Side-chain requirements of a minibinder against a PTS subunit IIA

The surface covered by the binder combines two helical stretches with neighbouring loops. It offers a pair of isoleucines, a histidine near an arginine, and a patch of tyrosine and methionine, along with several charged side chains. It belongs to PTS sugar transporter subunit IIA from an unclassified Paenibacillus, and the 64-residue minibinder meets it with two helices.

Target sequence: MDSELVFLRQNFTTKEEVISFLGQKIYAEGLIRSTEGFIGLVLEREQAAPTAYGNLVAIPHPIIPQSNQTVWAVCTLQQPIDWGDKPVQFICLLSIERNGKEPPAKMYKHLMELVDNSDIIQQILKCETYEEFSRIIVKYKLY

Starting binder sequence: NKKERFRKLFLIFKFKMMKLFKKFVKKIKGMPEKEQRFIILYFEQYLIQLYDKFEKKIEKEEKK

Backbone model:
């Protein structure tokens, strides 16, 4: 987990703000070639089927992989925001390696199993530092 | 030109892929929500594989 891609207790108010912010940070880490292209693909995927899966979690991702390696960019919010059909407070933007050998479904399945554990999600939402967040990720083998 | 033609082909393929994805999501709405999440992910993996094959075909055409 890259500490430069973890942003806790933020005050964003819209889905588009969060996705744009995280996309810019992924670009700043040298992981994608175009911020606008990446954000556009993520928003297109969101318009087709919102990625809010319950327990205040969303897993936005581009429908076509764009990055040079697979990573999470994480944002938690101080307050829930609307994500289409469900409120969201923990956002895992999944940046998937283009032409990678690992199937994306494996990565999504791991994240989906996390989504079903509301106790872990509530612990994550209370984190104020990367060190606290990282300990939870290691404890539950989530990354 | 050749570069612009390939760009248009990628846009058309992406549009058709997204249209197919939207149709698939509507078709499975009657399933339990948890099952919908996993089936959608596997369908996305299938679409990515189709896109990869299309991209490789275009790359071969571009080199001719």
């Amino acid at each position: 987990m890259d500490s430069e891609l973890v942003f806790l207790r933020q005050n964003f108010t819209t889905k588009e703000e969060v996705i744009s912010f995280l996309g810019q940070k992924i670009y700043a880490e040298g992981l994608i070639r175009s911020t606008e292209g990446f954000i556009g693909l993520v928003l297109e995927r969101e318009q087709a089927a919102p990625t809010a899966y319950g327990n205040l979690v969303a897993i936005p991702h581009p429908i076509i992989p764009q990055s040079n390696q697979t990573v999470w960019a994480v944002c938690t919010l101080q307050q829930p925001i609307d994500w289409g059909d469900k409120p969201v407070q923990f956002i895992c933007l999944l940046s998937i390696e283009r032409n990678g050998k690992e199937p994306p479904a494996k990565m999504y399945k791991h994240l989906m199993e996390l989504v079903d554990n509301s106790d872990i999600i509530q612990q994550i939402l209370k984190c104020e530092t990367y060190e606290e967040f990282s300990r939870i990720i290691v404890k539950y083998k989530l990354y | 030109n050749k570069k612009e033609r390939f760009r248009k082909l990628f846009l058309i393929f992406k549009f058709k892929m997204m249209k197919l994805f939207k149709k698939f999501v509507k078709k499975i709405k009657g399933m339990p929500e948890k099952e919908q999440r996993f089936i959608i992910l596997y369908f996305e993996q299938y679409l990515i594989q189709l896109y990869d094959k299309f991209e490789k075909k275009i790359e071969k055409e571009e080199k001719k």

All structures and binding effects described here come from computation rather than measurement. Each trial makes substitutions in the working design, meaning the best binder so far, and is judged against it.

1. For Y42W/Q45V, predicted affinity is essentially flat. Binder position 42 rests on target A105 with either ring, while position 45 exchanges target P103 for A105 and Y108. One set of nonpolar contacts seems to serve as well as the other, and neither substitution is kept.

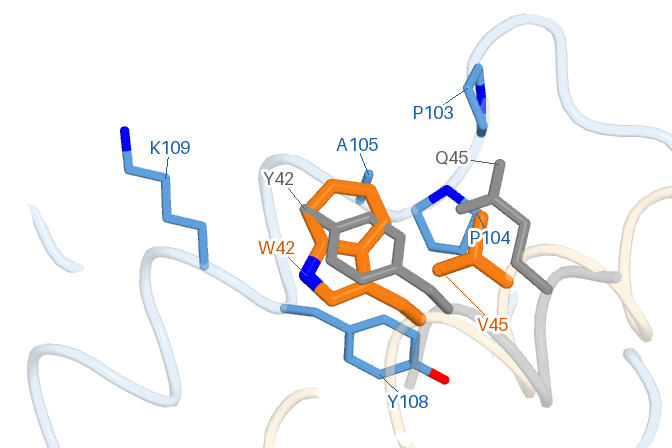
Q45V and Y42W near target P103, A105 and Y108, with old side chains gray, new ones orange and target residues blue. Throughout, dashed lines are the polar contacts of just the one model drawn; a bond that most other predictions lack is treated as absent in the text.

2. Y51D is predicted to make a far worse binder. Aspartate still touches target I64, but puts a charge where a ring lay against a hydrophobic side chain, which is probably costly. The salt bridges from binder K14 and K34 also disappear, as does the hydrogen bond from binder R37 to the backbone of target Y53.

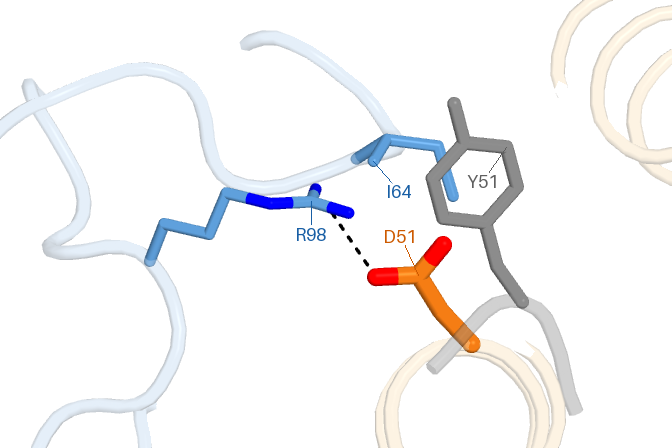
Y51D with target I64 and R98.

3. Modelling places E33Q/E44G far below the working design, with no reliable bound arrangement. Beforehand, binder E33 pairs with target K86, and binder E44 forms a salt bridge with target R45 and a hydrogen bond with H61. Removing both carboxylates plausibly unmoors the second helix, although their contributions cannot be separated here.

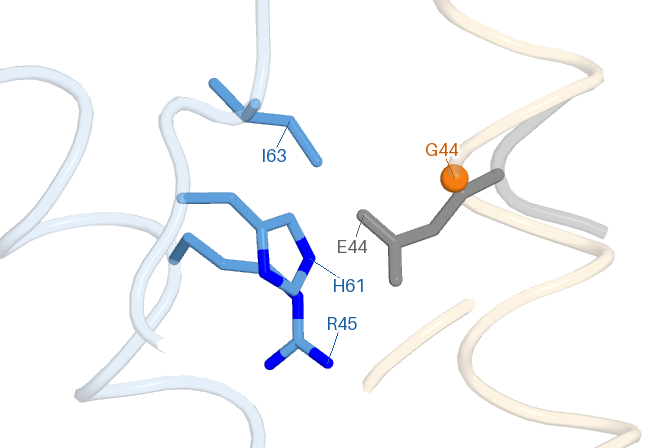
E44G with target R45, H61 and I63.

4. Introduced into the working design, Q45I produces no net change in predicted binding and is not retained. Like valine, isoleucine leaves target P103 for A105 and Y108, and binder D52 gains a hydrogen bond to the backbone of target N99. Extra hydrophobicity at this position apparently offers little.

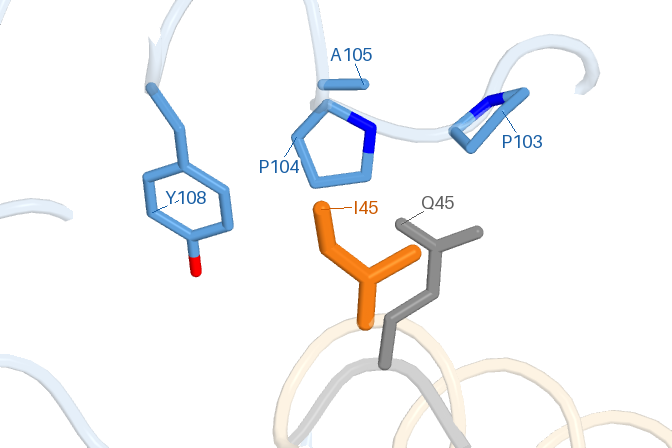
Q45I with target P103, P104, A105 and Y108.

5. Following M18N/K34Y, the binder is expected to hold the target less tightly. Binder M18 lies against target E44 and I63, whereas asparagine only grazes that glutamate. Tyrosine at binder position 34 gives up the salt bridge to target D116 and finds no lasting partner. Either loss could account for the decline.

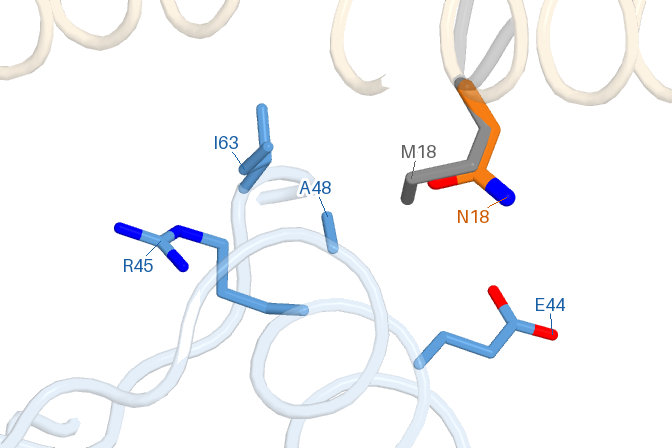
M18N with target E44, R45, A48 and I63.

6. With E33Y, predicted binding is weakened. The ring lies against target Y53 and K86 but cannot form glutamate's salt bridge to the lysine. That pairing seems worth more than the new packing, even though glutamate sits near the like charge of target D85. Binder M17 and F21 also lose contact with target I64 and I63, respectively.

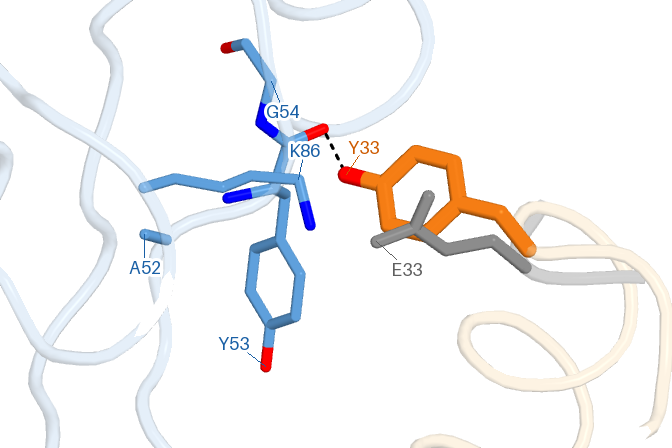
E33Y with target Y53 and K86.

7. For M18N/E33P, computed affinity is sharply down, and no dependable pose emerges. The pair removes both the methionine lying on target E44 and I63 and the charge that pairs with target K86. Proline may also disturb the binder's second helix, but that remains conjecture.

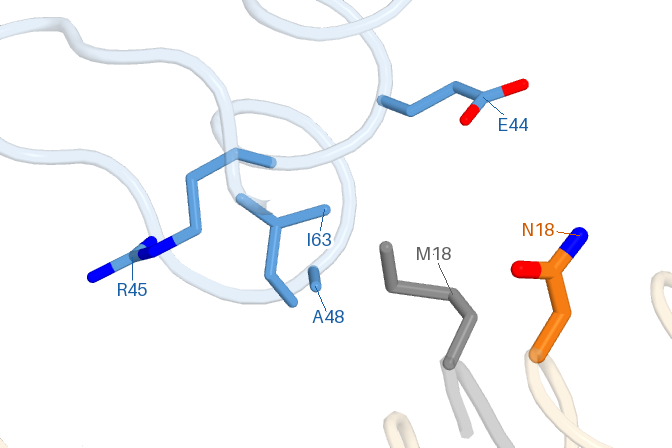
M18N, with the variant laid onto the earlier design's pose, near target E44 and I63.

8. F21V is predicted to give a poorer binder. Phenylalanine spans target R45, A48 and I63, of which valine reaches only A48. Binder M18 picks up a contact with target R45, but this apparently cannot replace the broad aromatic surface.

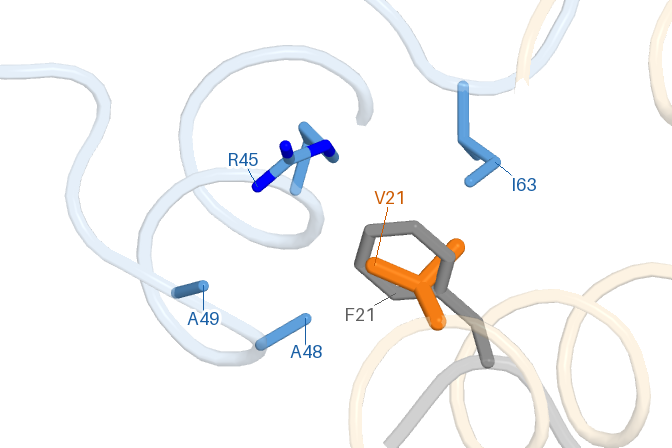
F21V with target R45, A48, A49 and I63.

9. Modelling places K22R above the working design, and it is carried forward. Lysine merely rests on target A48, whereas arginine forms a salt bridge with target E44, probably helped by its longer reach and broad charged group. Binder L47 also comes against target I63, though it does so in several weaker variants too.

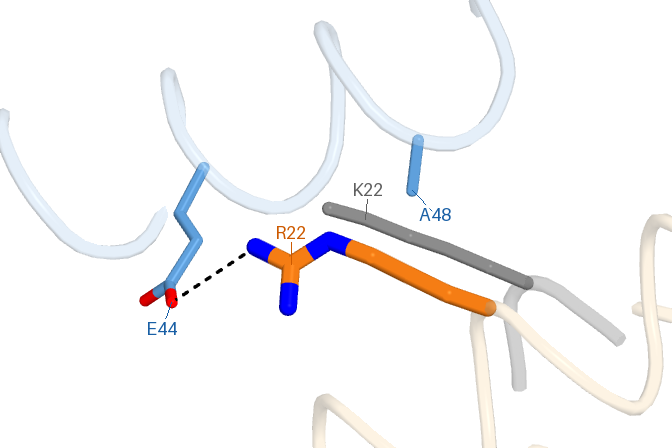
K22R with target E44 and A48.

10. Introduced into the new working design, L41E produces a loss in predicted binding. Leucine sits against target Y108 and M112, and glutamate keeps only the tyrosine contact. A carboxylate is probably ill suited to this largely nonpolar patch, where it gains no salt bridge.

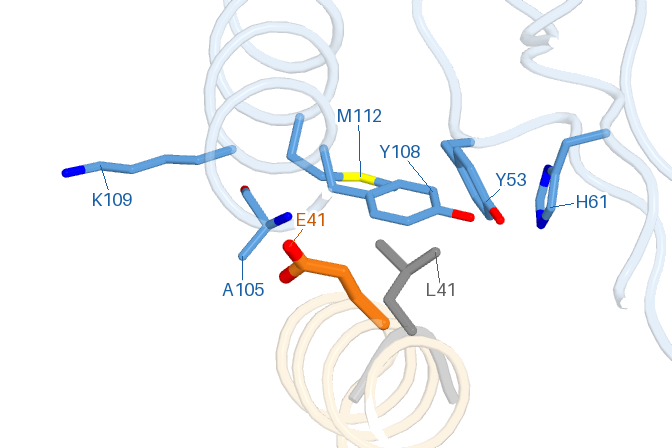
L41E with target Y53, H61, Y108 and M112.

11. Following R37K/L47A, the binder is expected to bind about as tightly as before, so the working design stands. Binder R37 engages target Y53, M112 and D116. Lysine stays against target Y53 but pairs with D85 and hydrogen bonds to the target backbone at P50 and A52. Alanine at binder position 47 nearly loses touch with target I63. The gains and losses may simply cancel.

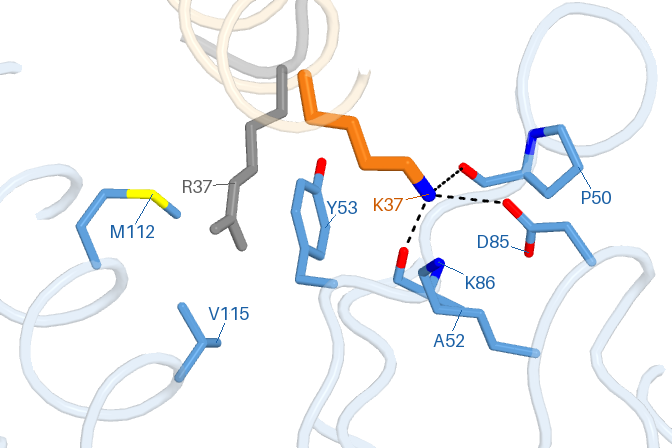
R37K with target P50, A52, Y53, D85 and M112.

12. With I48A/E55V, predicted binding is improved, and both substitutions join the working design. Binder A48 keeps target P65 but loses P104, while binder V55 gives up a hydrogen bond to target N99 and has no stable partner. Elsewhere, binder F10 reaches target I64 and binder Q45 reaches target P103, while binder M18 leaves target I63. The helices may settle differently, but the contacts do not clearly explain the gain or assign it to either substitution.

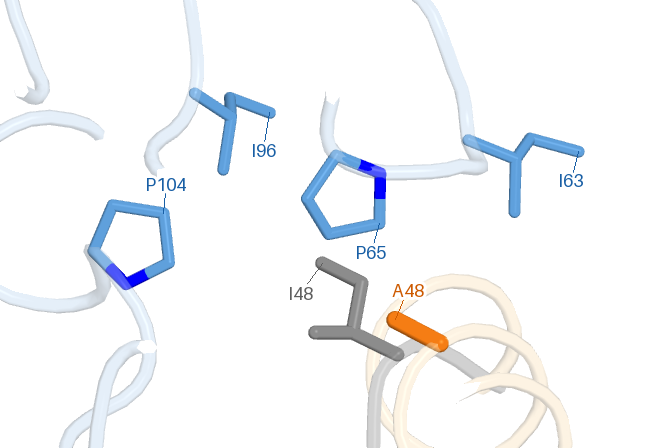
I48A with target I63, P65, I96 and P104.

13. For I40Y/D52N, predicted affinity falls steeply. Both original residues scarcely reach the target. Tyrosine now lies on target A49, and asparagine hydrogen bonds to the backbone of target N99 and G100. These added contacts leave the loss unexplained.

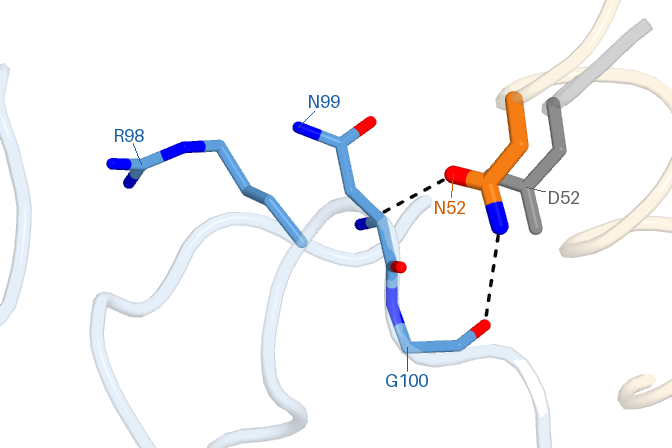
D52N with target R98, N99 and G100.

14. E44D/Q45I is predicted to yield a much worse binder. Aspartate preserves the salt bridge to target R45 and the hydrogen bond to H61, but loses glutamate's packing against target R45 and I63. Isoleucine again moves to target A105 and Y108. Because Q45I alone is neutral in an earlier background, the shortened acid is the likelier cause.

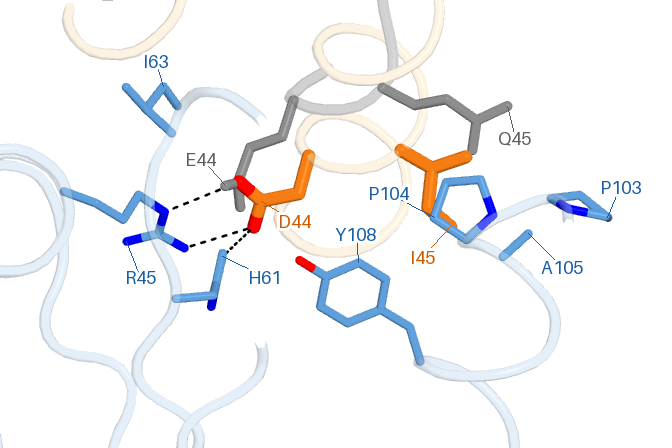
E44D and Q45I with target R45, H61, I63, A105 and Y108.

15. Modelling puts I40Y/V55E below the working design. Tyrosine again meets target A49, and the restored glutamate pairs with target R98 where valine had no partner, while binder F10 loses target I64. Both variants carrying I40Y fare poorly, suggesting that its bulk is unwelcome, although it is not tested alone.

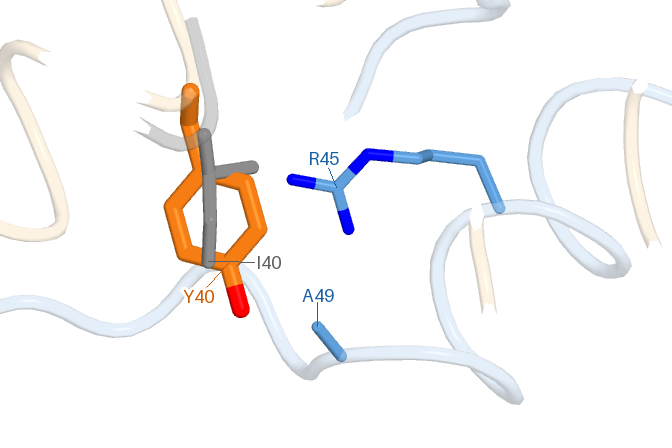
I40Y with target R45 and A49.

16. Introduced into the working design, E44S produces a large loss in predicted binding. Serine retains the hydrogen bond to target H61 but loses the salt bridge to target R45 and the surrounding packing. Together with the glycine and aspartate variants, this suggests that the site needs both glutamate's charge and its length.

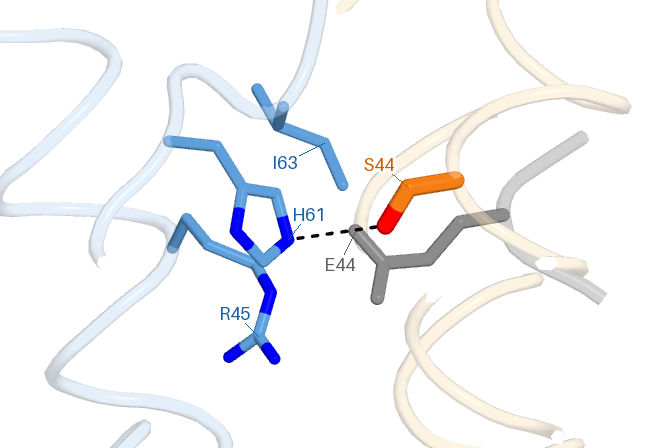
E44S with target R45, H61 and I63.

17. Following K14N/Y51V, the binder is expected to bind less tightly. Binder K14 touches target L41 and forms a salt bridge with target E44, whereas asparagine hydrogen bonds to that glutamate and touches target I64. Valine at binder position 51 still meets target I64, with a smaller side chain. The lost charge pair, the lost ring or both may be responsible.

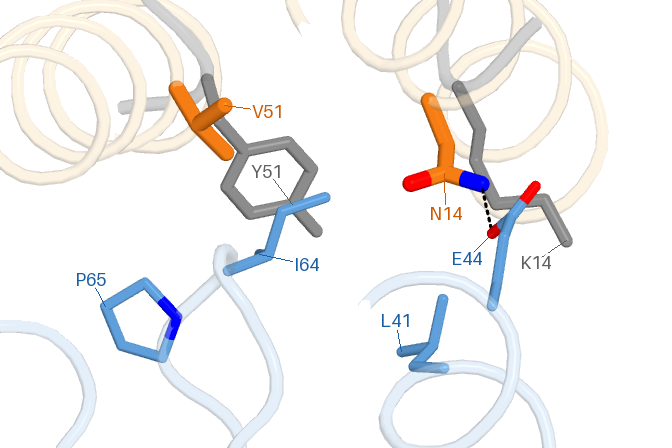
K14N and Y51V with target L41, E44, I64 and P65.

The best design overall carries K22R/I48A/E55V. It is predicted to bind better than the starting design, and its interface is modelled with confidence.

Final binder sequence: NKKERFRKLFLIFKFKMMKLFRKFVKKIKGMPEKEQRFIILYFEQYLAQLYDKFVKKIEKEEKK

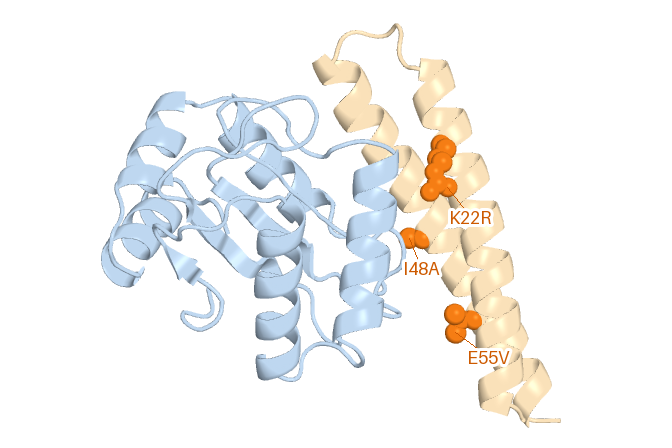
The final complex, with the target pale blue, the binder pale orange and the side chains changed by K22R/I48A/E55V as orange spheres.

The predictions favor, most clearly, glutamate at binder position 44, where it engages target R45, H61 and I63 together. Around it they favor nonpolar coverage: binder F21 across target R45, A48 and I63, binder L41 on target Y108, and probably an aromatic residue at binder position 51 on target I64. Binder M17 and M18 add further packing. Complementary charges appear useful too, with binder E33 facing target K86 and, on evidence from paired substitutions only, binder K14 and K34 facing target E44 and D116. Arginine is preferred to lysine at binder position 22, although its salt bridge is not among the final model's contacts. Binder A48 and V55 are favored as a pair, while position 45 tolerates branched nonpolar residues and R37K/L47A is neutral.

The predictions argue against shortening binder E44 or F21, placing acids at binder positions 41 and 51, removing the charge at position 33 and, less certainly, putting tyrosine at position 40. Additional contacts do not by themselves signal better predicted binding.